# Refining a minibinder against Bacillus cereus ribonuclease 3

The target is the RNase III domain of ribonuclease 3 from Bacillus cereus, an enzyme that cuts double-stranded RNA. The site is a mostly helical surface that mixes aromatic, aliphatic and charged side chains.

Target sequence: FKVFQEKIGITFTDEKLLIQAFTHSSYVNEHRKKPHEDNERLEFLGDAVLELTVSQYLFQKYPTMSEGELTKLRAAIVCEPSLVRFANELSFGSLVLLGKGEEMTGGRERPALLADVFEAFIGALYLDQG

Starting 81-residue minibinder: GPSKIELVLARAMLKLLAREAGIDPEEANAKFSEKQAKGSITQDEVYAIRGVYGAVEMLPDDDVETKRALSARVVQDFLAN

Here is the predicted structure of the unmutated complex.
Amino acid sequence: FKVFQEKIGITFTDEKLLIQAFTHSSYVNEHRKKPHEDNERLEFLGDAVLELTVSQYLFQKYPTMSEGELTKLRAAIVCEPSLVRFANELSFGSLVLLGKGEEMTGGRERPALLADVFEAFIGALYLDQG
Amino acid sequence: GPSKIELVLARAMLKLLAREAGIDPEEANAKFSEKQAKGSITQDEVYAIRGVYGAVEMLPDDDVETKRALSARVVQDFLAN
Repeated sequence: FKVFQEKIGITFTDEKLLIQAFTHSSYVNEHRKKPHEDNERLEFLGDAVLELTVSQYLFQKYPTMSEGELTKLRAAIVCEPSLVRFANELSFGSLVLLGKGEEMTGGRERPALLADVFEAFIGALYLDQG
Repeated sequence: GPSKIELVLARAMLKLLAREAGIDPEEANAKFSEKQAKGSITQDEVYAIRGVYGAVEMLPDDDVETKRALSARVVQDFLAN
């Protein structure tokens, strides 16, 4: 995780939040004796943080653009394909903690999983640094 | 100045735009890291990267020349400053 943080220019003050963002529920299910939390609640938060951050930007940047046009542009920026491309550009896939079953069924390359991890990372970053 | 979340998004978008323009994404990443460490990434730079990213994503897939030109302009401006 230290090399990753250096590459993206972010240093978490609470490393447990960073690890949690990359912890898939399948990992927790197979490691119930460890105090790991999965990333699902972080994903929930991160979705809202992304929507707000991009919406606020678009509202300020394009004061005369219609609501329908703003919604379309926001969707282009934060749609699942974009989130997957962001996750891949930042090399998220290799950091995800997966259960053995999920790993063997190709979970590490699954678009929905990568998009969820990106949202969970944003949620964790929000909690750690605002 | 831009939030950490805004910086993460801008970094990822800049790298993708560099790739679209045929510019080394790791060169873009290194410049972004340099400027972030100095605190010199401005809100206007973040807005420019996001604006171009959104515009490129809304262009038809076959409008390669426009996508490349928009991407190259914003990336080259960022690398130069």

Nothing here is measured in a lab: both the structures and the verdicts come from a prediction model. Each variant makes one replacement in the running best and is compared with it.

## 1. p.Gly54Trp

Q: Binder Gly54, in helix 3, only grazes target Leu73 and Ile77. What does tryptophan do here?

A: The variant scores level with the starting design, which remains the running best. Trp54 rests against target Tyr57 and Ile77, but hydrogen bonds to target Tyr57 and Ser82 disappear elsewhere, so gains and losses may cancel.

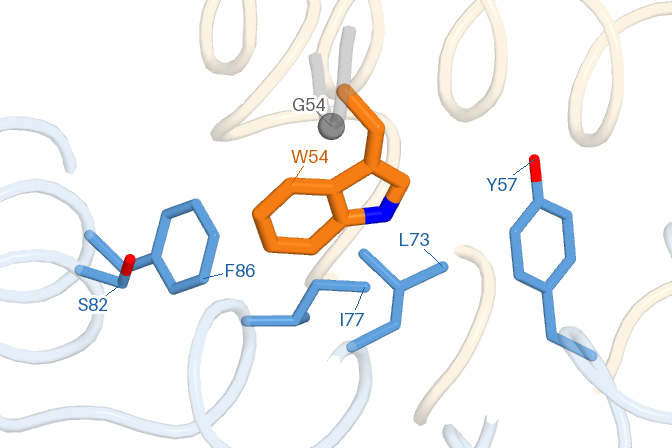
p.Gly54Trp near target Tyr57, Leu73 and Ile77, with the old side chain gray, the new one orange and target residues blue. The close-ups each come from a single predicted structure, whose polar contacts are dashed; the discussion ignores those that don't recur across predictions.

## 2. p.Met13Trp

Q: Binder Met13, in helix 1, lies against target Phe86. How does tryptophan compare?

A: Predicted affinity falls sharply, and methionine stays. The model cannot place this variant reliably, so its contacts are unknown. A rigid double ring may be too bulky for a space that suits flexible methionine.

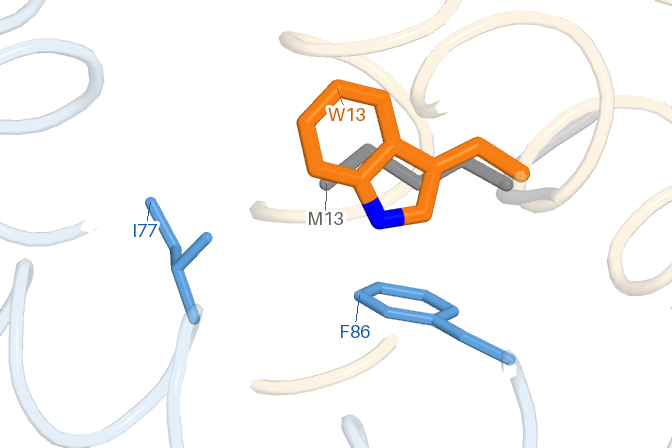
p.Met13Trp with target Ile77 and Phe86.

## 3. p.Tyr47Asp

Q: Binder Tyr47, in helix 3, meets target Tyr57 through packing and a backbone hydrogen bond, and also hydrogen-bonds to target Gln60. What happens with aspartate?

A: The predicted effect is positive, making this the running best. Asp47 keeps both interactions with Tyr57 and loses the Gln60 bond. Those contacts do not explain the gain, though the negative charge may suit nearby target Lys61.

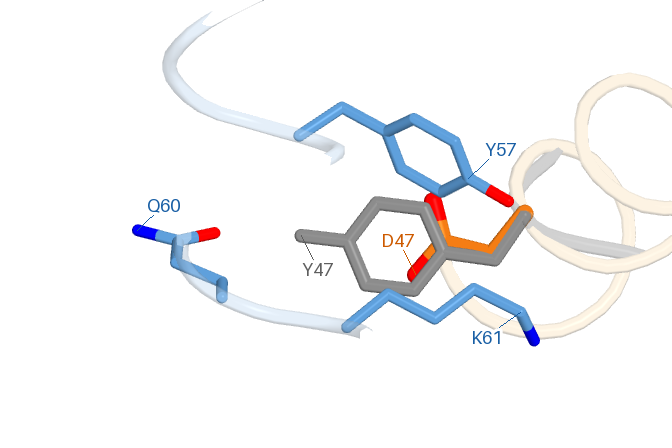
p.Tyr47Asp with target Tyr57, Gln60 and Lys61.

## 4. p.Leu16Met

Q: Binder Leu16, in helix 1, sits against target Arg85, Phe86 and Glu89. How does methionine fare?

A: It scores below the running best, so leucine stays. Met16 touches the same residues. Perhaps branched leucine fits more snugly, or gives up less freedom on binding.

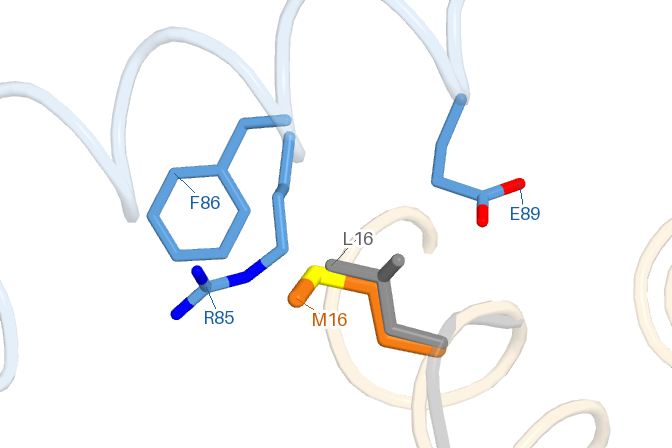
p.Leu16Met beside target Arg85, Phe86 and Glu89.

## 5. p.Ile5Leu

Q: Binder Ile5, in helix 1, contacts target Ile122, Leu125 and Tyr126. What does its isomer leucine change?

A: Predicted affinity falls, and isoleucine is retained. Leu5 trades target Tyr126 for Thr53, while binder Lys4 loses touch with target Leu125. Both side chains are similarly hydrophobic, so the position of the branch probably matters.

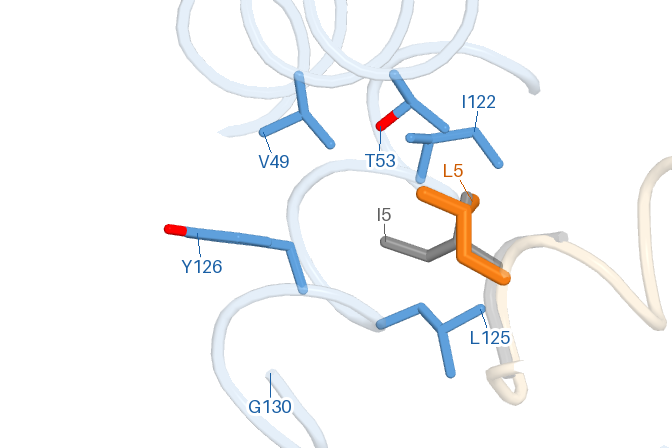
p.Ile5Leu among target Thr53, Ile122, Leu125 and Tyr126.

## 6. p.Gln36Leu

Q: Binder Gln36, in helix 2, touches target Gly9 and hydrogen-bonds to its backbone. What follows from leucine?

A: The predicted effect is neutral, and glutamine stays. Leu36 still touches Gly9, but its side chain cannot form the hydrogen bond, which suggests that this bond adds little.

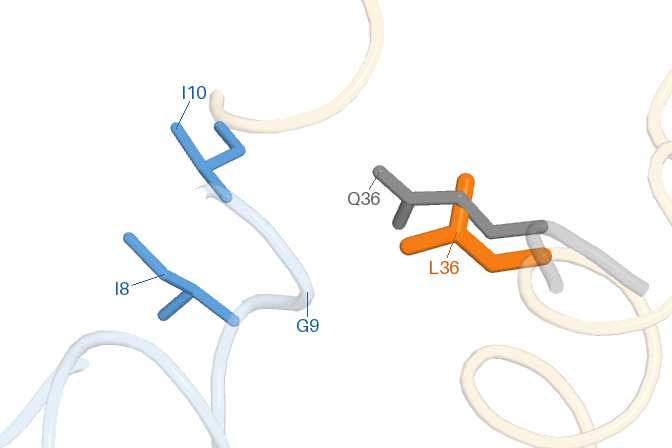
p.Gln36Leu beside target Ile8, Gly9 and Ile10.

## 7. p.Asp47Phe

Q: Binder Asp47 leans on target Tyr57 and makes a backbone hydrogen bond to it. How does phenylalanine compare?

A: The variant scores below the running best and is dropped. Phe47 preserves both interactions. With tyrosine and phenylalanine each trailing aspartate, this position seems to prefer a small or negatively charged side chain to a ring.

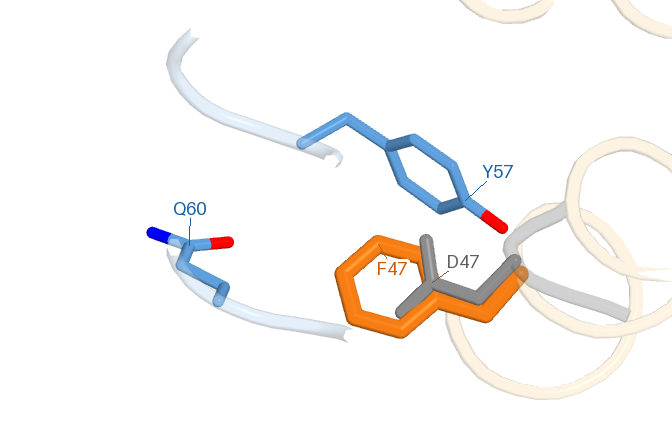
p.Asp47Phe with target Tyr57 and Gln60.

## 8. p.Arg50Ile

Q: Binder Arg50, in helix 3, also lies against target Tyr57. What does isoleucine do here?

A: Predicted affinity rises, and the replacement is carried forward. Ile50 keeps the Tyr57 contact, binder Asp47 now reaches target Lys61, and binder Val8 trades target Ile10 for Phe118. A compact hydrophobic group may suit the tyrosine ring, and removing a positive charge may ease the approach to Lys61.

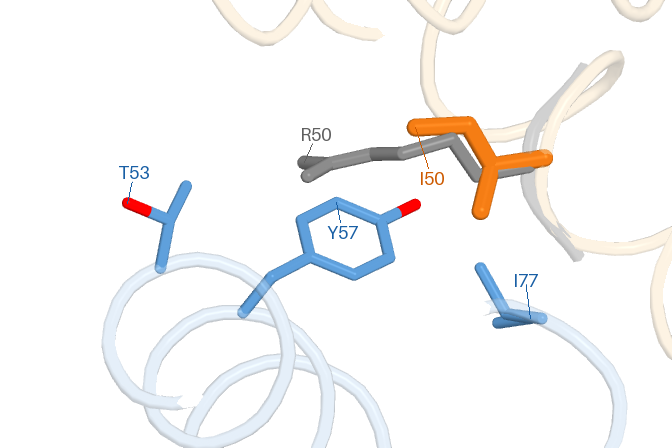
p.Arg50Ile among target Thr53, Tyr57 and Ile77.

## 9. p.Glu6Gln

Q: Binder Glu6, in helix 1, just brushes target Tyr57. What is the effect of uncharged glutamine?

A: Predicted affinity holds steady, so glutamate remains. Gln6 is just as marginal a contact, which probably explains why the charge matters little.

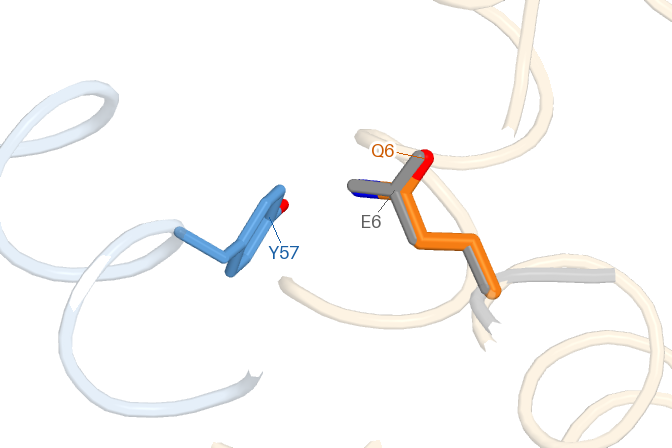
p.Glu6Gln near target Tyr57.

## 10. p.Asn29Glu

Q: Binder Asn29, in helix 2, is almost out of reach of target Lys7. How does glutamate fare?

A: The variant scores slightly above the running best and takes its place. Glu29 also only skims Lys7, while binder Gln36 gains a hydrogen bond to the backbone of target Ile8. Attraction between opposite charges, which needs no close packing, could account for the small gain.

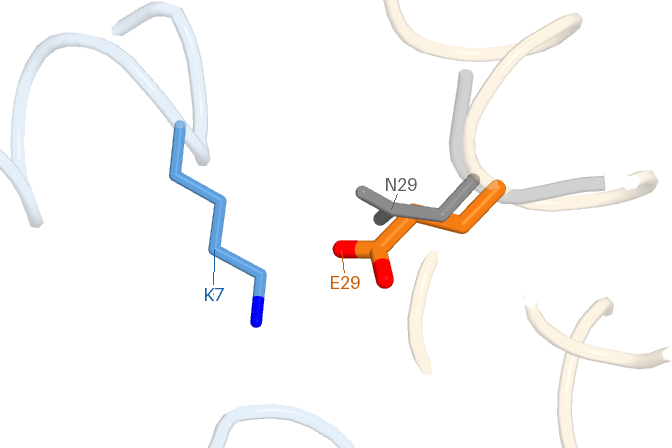
p.Asn29Glu near target Lys7.

## 11. p.Glu29Asp

Q: Binder Glu29 makes only glancing contact with target Lys7. What happens with the shorter aspartate?

A: The result is about a tie, and glutamate stays. Asp29 remains at the fringe of Lys7, while several contacts shift elsewhere. This fits the idea that charge counts for more than length here.

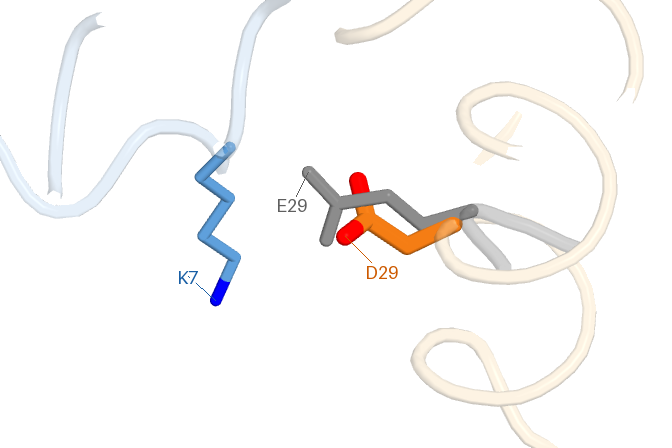
p.Glu29Asp near target Lys7.

## 12. p.Val8Gly

Q: Binder Val8, in helix 1, nestles against target Phe118 and Phe121. What does glycine change?

A: The predicted effect is strongly negative, so valine is kept. Gly8 loses both rings and scarcely reaches target Leu90. Removing the side chain probably leaves a hydrophobic cavity, and glycine may also destabilize the helix.

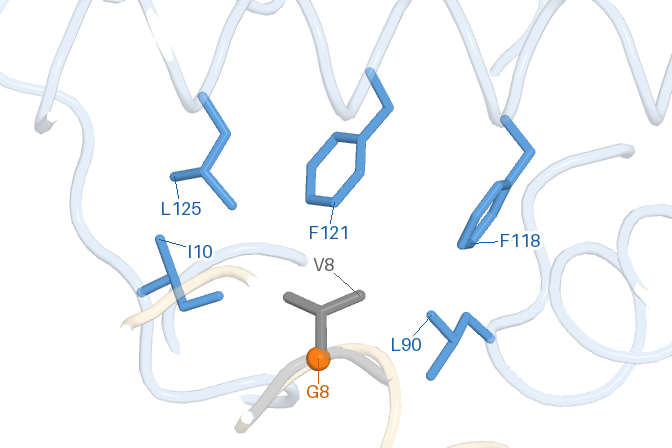
p.Val8Gly among target Leu90, Phe118 and Phe121.

## 13. p.Val8Ile

Q: What if binder Val8, against those same target phenylalanines, becomes isoleucine?

A: Predicted affinity is essentially unchanged, and valine stays. The new side chain keeps both rings and adds target Ile8 and Ile10, but binder Ile5 loses target Leu125. Valine may already fill the space well enough that extra bulk just rearranges the packing.

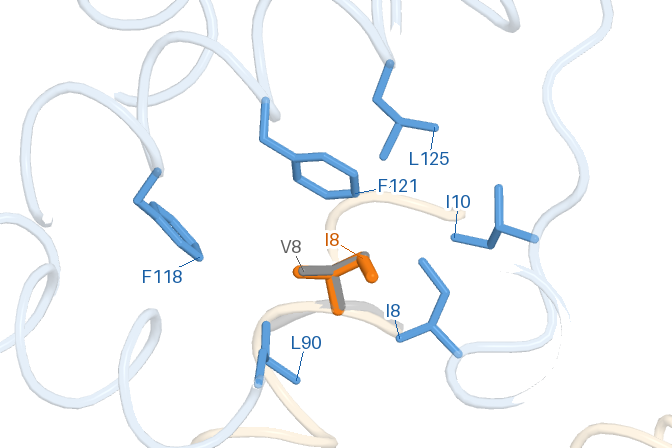
p.Val8Ile among target Ile8, Ile10, Phe118 and Phe121.

## 14. p.Met58Gln

Q: Binder Met58, in helix 3, touches target Lys72 and Leu73. How does glutamine compare?

A: Predicted affinity rises slightly, giving a new running best. Gln58 keeps only Leu73, while binder Glu6 settles against target Tyr57 and binder Met13 against target Ile77. The benefit may come from those adjustments, or from placing a polar group at the interface edge.

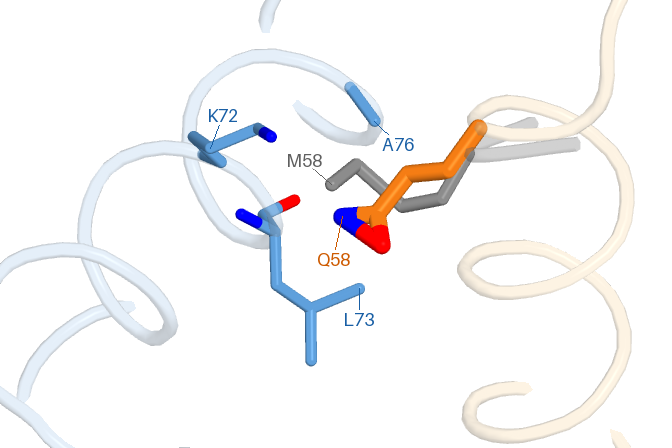
p.Met58Gln beside target Lys72, Leu73 and Ala76.

## 15. p.Glu57Gln

Q: Binder Glu57, in helix 3, forms a salt bridge with target Arg85. What does glutamine do here?

A: The variant scores on a par with the running best and is not adopted. Gln57 loses the bridge and only brushes target Ala76, Ser82 and Arg85. The charge pair apparently contributes little, perhaps because water competes for both partners.

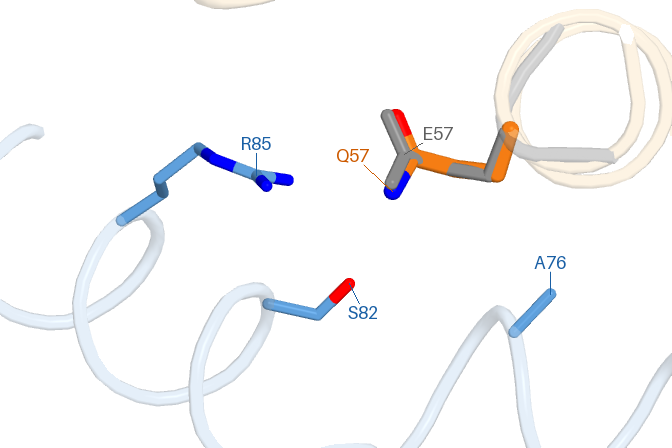
p.Glu57Gln near target Ala76, Ser82 and Arg85.

## The final design

The overall best carries p.Asn29Glu, p.Tyr47Asp, p.Arg50Ile and p.Met58Gln. It scores far above the start, and its interface is predicted with confidence.

Final sequence: GPSKIELVLARAMLKLLAREAGIDPEEAEAKFSEKQAKGSITQDEVDAIIGVYGAVEQLPDDDVETKRALSARVVQDFLAN

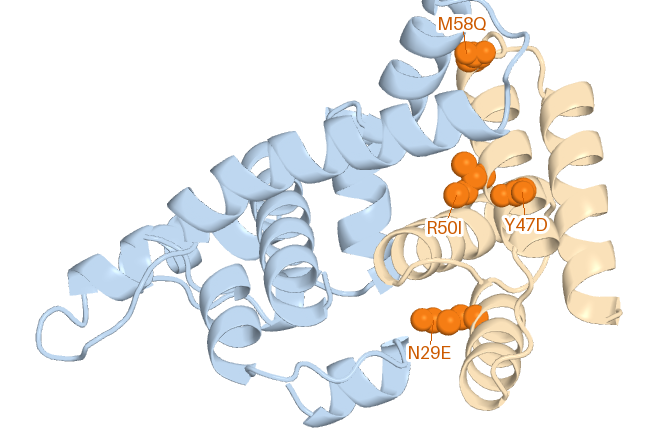
The final complex, with the target pale blue, the binder pale orange and side chains that differ from the start as orange spheres.

## What this target wants from a binder

The predictions favor a closely fitted hydrophobic face on binder helix 1. That means isoleucine at position 5 against target Ile122 and Leu125, valine or isoleucine at 8 against target Phe118 and Phe121, and methionine at 13 and leucine at 16 around target Phe86. Binder Leu9, Ala12 and Tyr53 also meet Phe86, and binder Lys15 and Arg19 form salt bridges with target Glu89, though no variant tests these positions.

Around that core, the predictions favor aspartate at binder position 47, which pairs with target Lys61 in the final model, and hydrophobic isoleucine at 50 against target Tyr57. An acidic residue at 29 and glutamine at 58 bring smaller predicted gains. Positions 6, 36, 54 and 57 each tolerate the one replacement tried.

The choices to avoid most are glycine at 8 and tryptophan at 13, which cause the largest predicted losses. An aromatic ring at 47 is also disfavored, and even the conservative leucine at 5 and methionine at 16 lower predicted affinity, suggesting that this surface selects for shape as well as hydrophobicity.